Q: How can a small protein grip a surface where long, positively charged side chains surround a few nonpolar ones? The target is an archaeal methyltransferase type 11 domain-containing protein: MLKAIKAKELYDKTAKLYNPRYRRIQFDKYKIALHDQLLDGEILDLGSGTGLLSKFLGKRIHQVDVSKGMLLLSRGRRVQADISKLPFRANKFDYVLSFSALMNAENPEAAVKEVKRVLKPGGTFIVTYLKSFDFTDILKRHFKLIDSRDCGEDVCFILKN

The starting design is an 80-residue minibinder: MKYALEVLFDGDFSDLLEILKKNGLDKPDQIAKIIGKREDDGYHFIIEVENKEFLELLKKIVKKYDELFTVIRSYPVKEN

A: It must cover nonpolar groups while keeping polar ones paired. Every structure and outcome here is computed rather than measured. Each step makes replacements in the best design so far and is judged against it.

Q: Are K to E at position 21, K to N at position 33 and R to P at position 38 likely to hurt binding?

A: No, they should help greatly. Helical position 21, previously unengaged, forms a salt bridge with target R60. On the binder's second strand, N33 turns a glancing contact with target Q80 into a hydrogen bond and touches target K68. P38 gives up a backbone hydrogen bond and a salt bridge, but removes a positive charge beside target K85 and R117. Less positive charge plausibly suits this surface, though no replacement is isolated. All three carry forward.

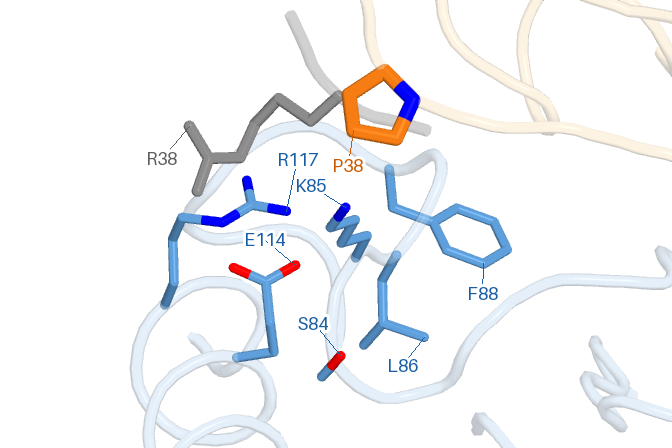
R to P at position 38 near target K85, E114 and R117, with the old side chain gray, the new orange and target residues blue. In every panel, a dashed line is a polar contact in that particular model; the discussion ignores those that don't recur across predictions.

Q: Gain, loss or no change from F to Y at position 13, K to H at position 37 and Y to F at position 43?

A: A predicted loss. In the binder's first helix, Y13 hydrogen-bonds to the backbone of target R78 but leaves target R77. Position 37 stays marginal, and F43, on the third strand, adds target R89. These contacts do not clearly explain the loss.

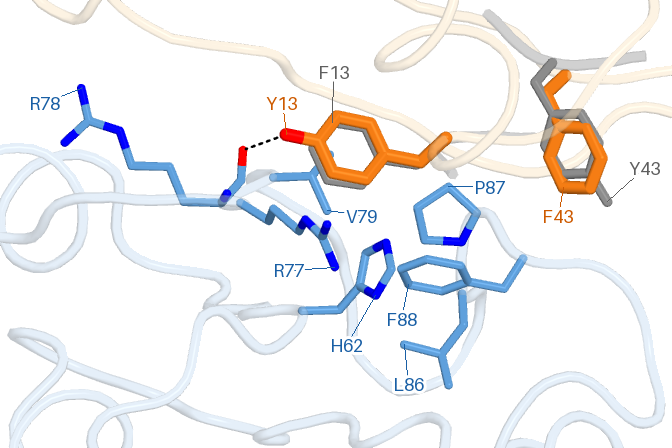
F to Y at position 13 and Y to F at position 43, with target R78, P87 and F88.

Q: Characterise the outcome of I to L at positions 34 and 35.

A: Severely impaired binding is predicted, with no reliable placement of the binder. The original strand residues meet target Q80, I34 through its backbone and I35 by packing. Isoleucine's branching near the backbone may support that strand better.

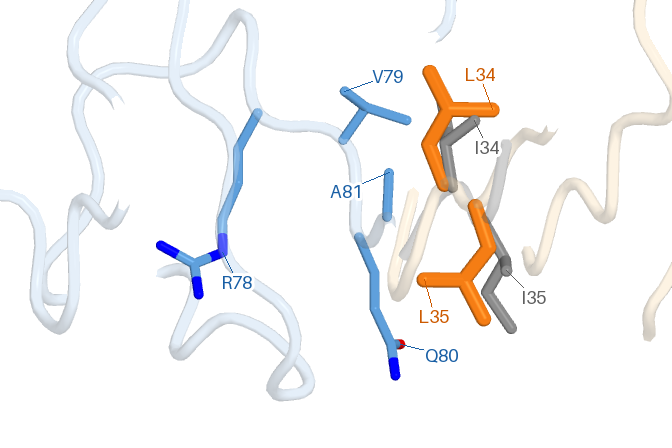
I to L at positions 34 and 35, overlaid on the earlier pose beside target V79 and Q80.

Q: Verdict on D to Y at position 12, D to Y at position 26 and N to Q at position 80?

A: Strongly detrimental, as modelled. Loop residue Y12 lies against target P87, F88 and R89, but forfeits the aspartate's salt bridge and hydrogen bond to R89. Packing may be a poor substitute. The other two positions have no lasting contact either way.

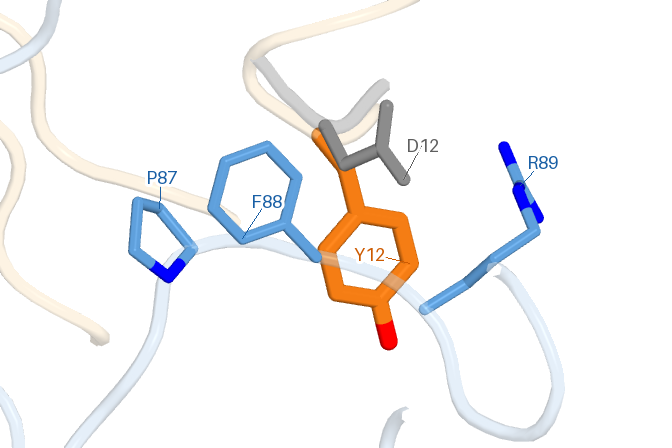
D to Y at position 12, with target P87, F88 and R89.

Q: Would F to R at position 13, L to F at position 17 and E to D at position 79 weaken the interaction?

A: Yes, probably by a lot, and the pose becomes uncertain. Binder F13 lay among target H62, R77, R78, V79 and F88, where another positive charge is probably unwelcome. Binder L17 touched target R77, while position 79 had no steady partner.

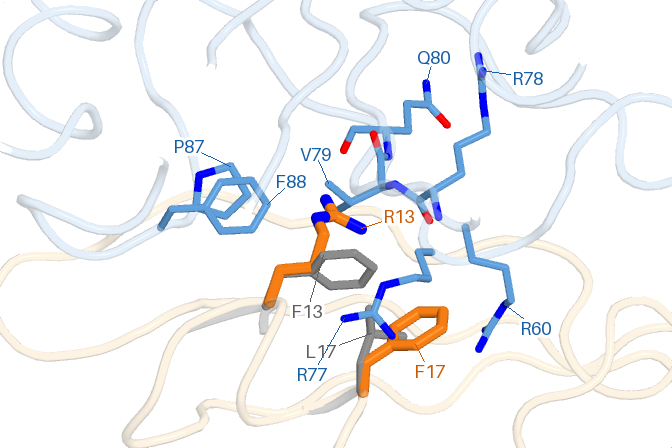
F to R at position 13 and L to F at position 17, overlaid on the earlier pose near target R77, V79 and F88.

Q: Gain, loss or no change from Y to S at position 43, E to Q at position 50 and N to H at position 80?

A: A large predicted loss. Serine loses the tyrosine's packing against target P87 and F88, probably because it is too short. The two loop replacements remain unengaged.

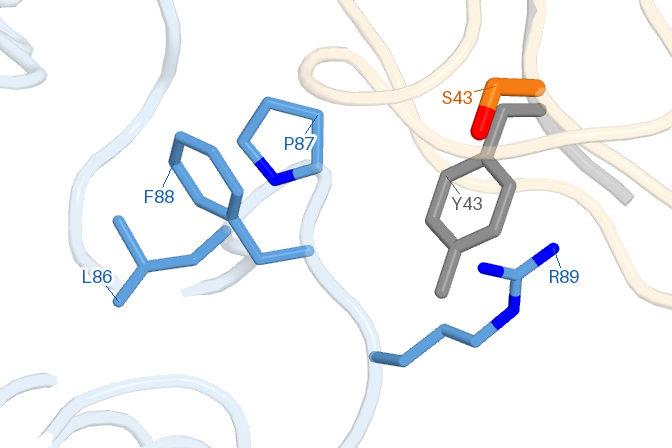
Y to S at position 43, with target P87 and F88.

Q: Characterise the outcome of A to T at position 32 and E to R at position 79.

A: Predicted binding is about unchanged. Neither position holds the target before or after, which may explain why even a charge reversal is tolerated. Neither replacement is kept.

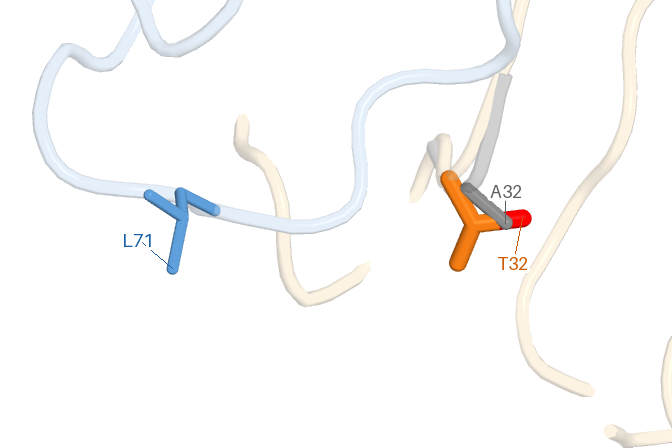
A to T at position 32, with target L71.

Q: Verdict on L to A at position 17 and Y to F at position 43?

A: Beneficial, the predictions say. A17 still touches target R77, and F43 extends its packing from target P87 and F88 to R89. Binder D10 gains a backbone hydrogen bond to R89, while binder D12 loses its salt bridge there. Trimming side chains may permit a closer fit. The pair shares the credit and carries forward.

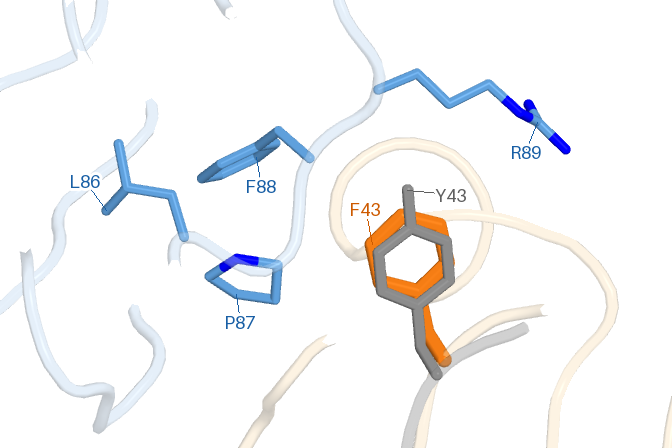
Y to F at position 43, with target P87, F88 and R89.

Q: Are F to M at position 13, G to Y at position 36 and E to N at position 48 likely to hurt?

A: Yes, they likely do. M13 loses the ring's contacts with target H62, R77 and R78, and N48 loses a salt bridge to target K68. Y36 adds packing against target A81, L86 and P87, apparently without compensating.

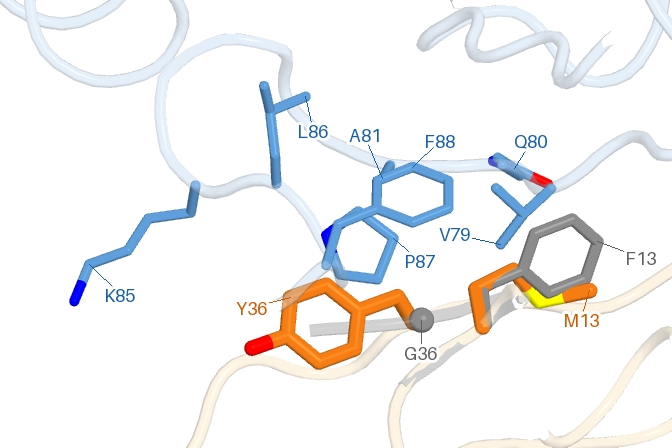
F to M at position 13 and G to Y at position 36, with target V79, A81 and P87.

Q: Gain, loss or no change from D to A at position 10, G to D at position 11 and F to M at position 45?

A: A computed loss. D11 gains a salt bridge to target R89, but position 10 loses its hydrogen bond there. Binder residues 45 and 13 both leave target P87, which may outweigh the new charge pair.

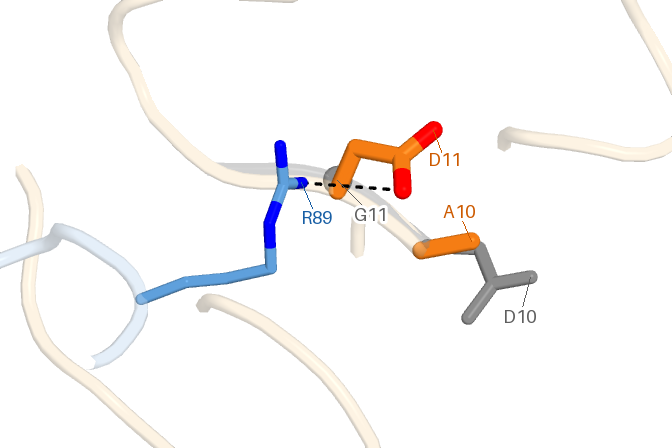
G to D at position 11 and D to A at position 10, with target R89.

Q: Characterise the outcome of G to L at position 36, F to Y at position 43 and F to N at position 45.

A: Greatly impaired binding is expected. L36 reaches target P87, but positions 43 and 45 both lose hold of it. Since tyrosine at 43 packed there earlier, crowding by L36 or the missing ring at 45 may be responsible.

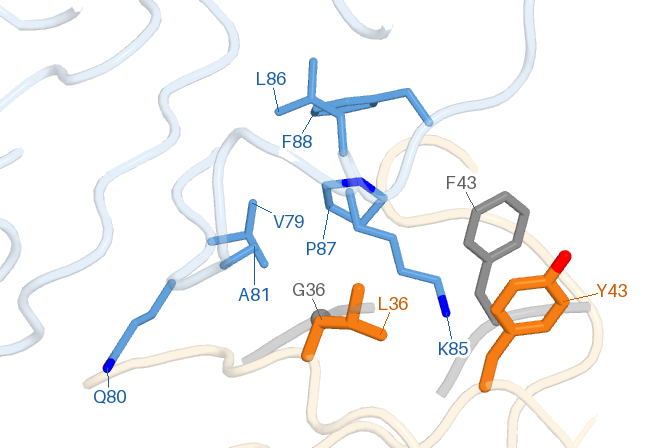
G to L at position 36 and F to Y at position 43, with target Q80, P87 and F88.

Q: Verdict on F to Y at position 13 and P to E at position 38?

A: Predicted to be very detrimental. Y13 keeps its neighbors and again bonds to target R78's backbone. E38 trades packing on target K85 for a salt bridge with R117, but approaches the target's negative E114. Repulsion or the cost of burying a hydroxyl could contribute.

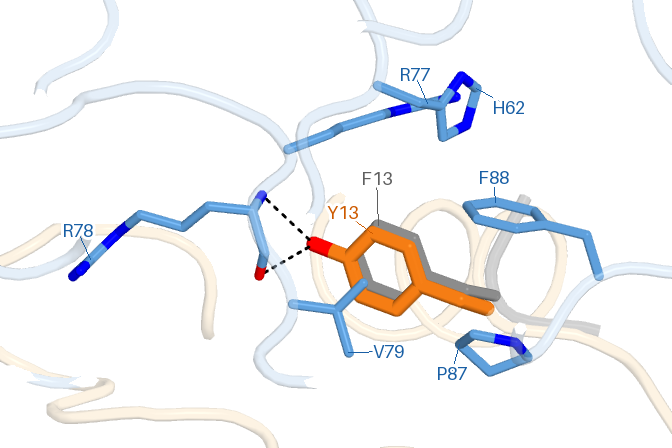
F to Y at position 13, with target H62, R78 and F88.

Q: Would E to D at position 18, I to E at position 34 and K to R at position 37 hurt the interaction?

A: Yes, likely severely, and the binder shifts. D18 and R37 gain salt bridges to target R77 and E114 respectively, though R37 also nears target R117. E34 loses packing on target V79 and backbone pairing with Q80, suggesting that charge there disrupts the strand's alignment.

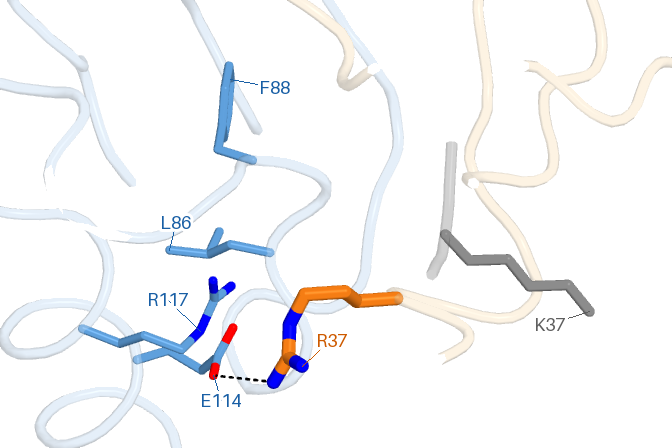
K to R at position 37 near target E114 and R117, with the old binder overlaid on the new pose.

Q: Gain, loss or no change from E to Q at position 21 and F to L at position 43?

A: A large modelled loss. Neutral Q21 exchanges salt bridges with target R60 and R77 for a hydrogen bond to R77. L43 keeps target P87 but misses F88 and R89. Either could be costly.

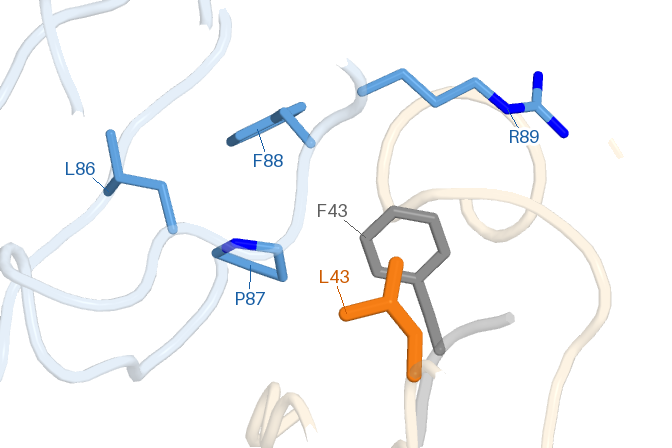
F to L at position 43, with target P87, F88 and R89.

Q: Characterise the outcome of G to Q at position 11 and S to N at position 14.

A: Impaired binding is predicted. Q11 still only grazes target R89. N14 keeps serine's hydrogen bond to target H62 and touches F88, but loses the bond to K92. Binder D15 also loses its salt bridge to target R89, so the extra bulk may disturb this polar network.

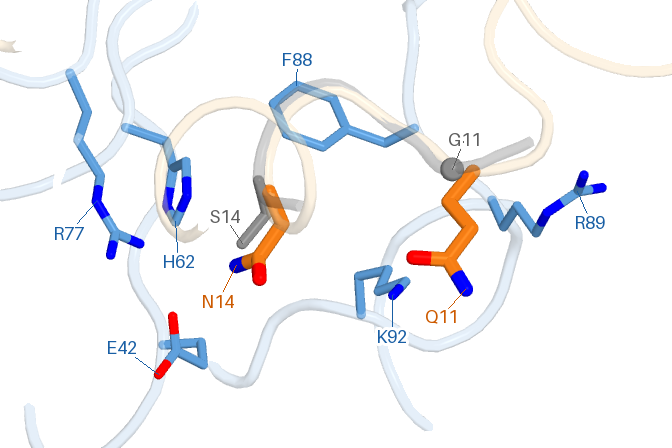
S to N at position 14 and G to Q at position 11, with target H62, R89 and K92.

Q: Verdict on E to M at position 21 and F to I at position 43?

A: Highly detrimental in the predictions. Uncharged M21 merely brushes target R60 and R77, and I43 retains only target P87. Nonpolar character apparently cannot replace both a charge and a broad ring.

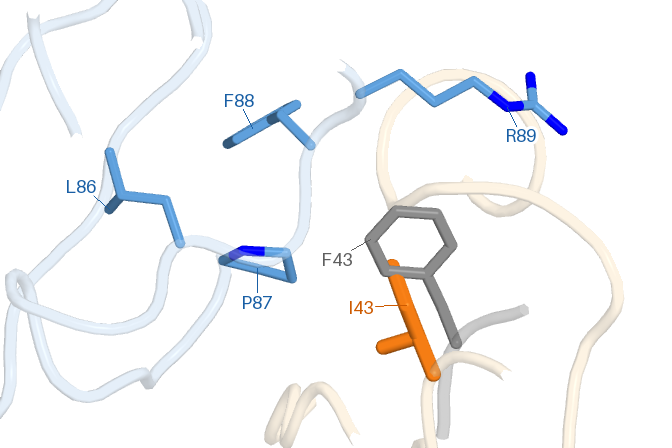
F to I at position 43, with target P87, F88 and R89.

Q: Are F to D at position 43 and E to A at position 79 likely to hurt?

A: Yes, probably a great deal. D43 loses all the ring's contacts and forms no salt bridge with target R89. Position 79 stays unengaged, making the lost ring the likelier cause.

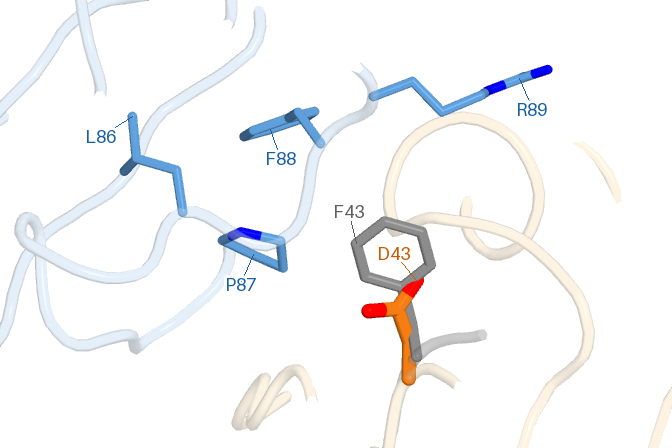
F to D at position 43, with target P87, F88 and R89.

Q: Gain, loss or no change from I to V at position 35 and E to G at position 79?

A: Essentially no predicted change. Valine preserves isoleucine's branching and its packing against target Q80, and position 79 again has no partner. Neither replacement is kept.

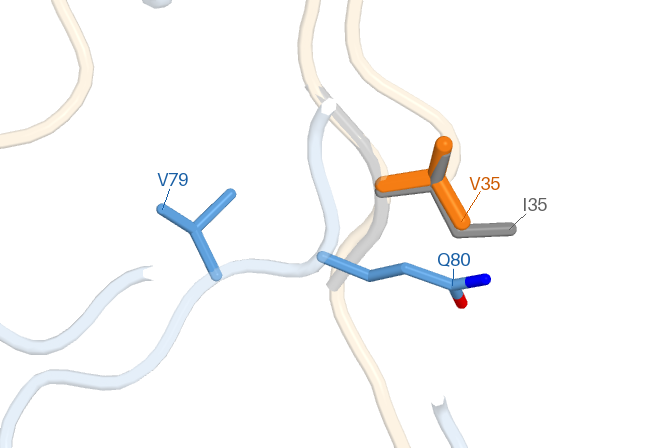
I to V at position 35, with target V79 and Q80.

Q: Which design comes out best?

A: The one carrying E21, N33, P38, A17 and F43, predicted to bind far better than the start, with a confidently modelled interface: MKYALEVLFDGDFSDLAEILEKNGLDKPDQIANIIGKPEDDGFHFIIEVENKEFLELLKKIVKKYDELFTVIRSYPVKEN

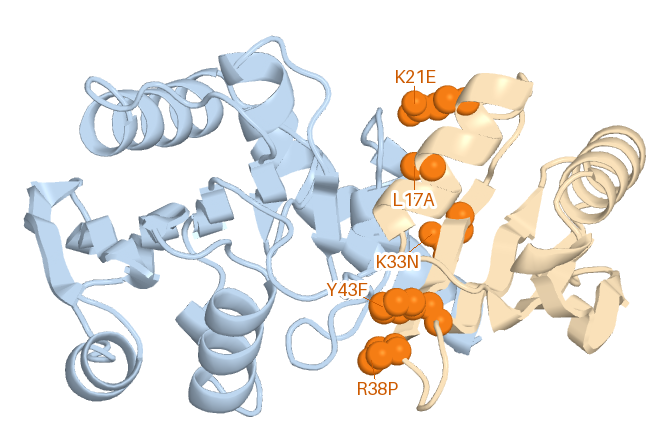
The final complex, target pale blue and binder pale orange, with side chains that differ from the start as orange spheres.

Q: What does this target want from a binder?

A: The predictions favor phenylalanines at binder positions 13, 43 and 45 around target P87, and a strand pairing with target Q80 through I34 and G36, with isoleucine or valine at 35 and N33 adding a hydrogen bond. Around that core, they favor acidic side chains at binder positions 15, 21, 26 and 48, facing target R89, R60, R77 and K68, plus D12, small S14 and A17, and uncharged P38.

They disfavor losing the aromatic rings, adding bulk at 36, placing charge at 13, 34, 38 or 43, and neutralising 21. Because the replacements come in groups, these preferences remain inferences.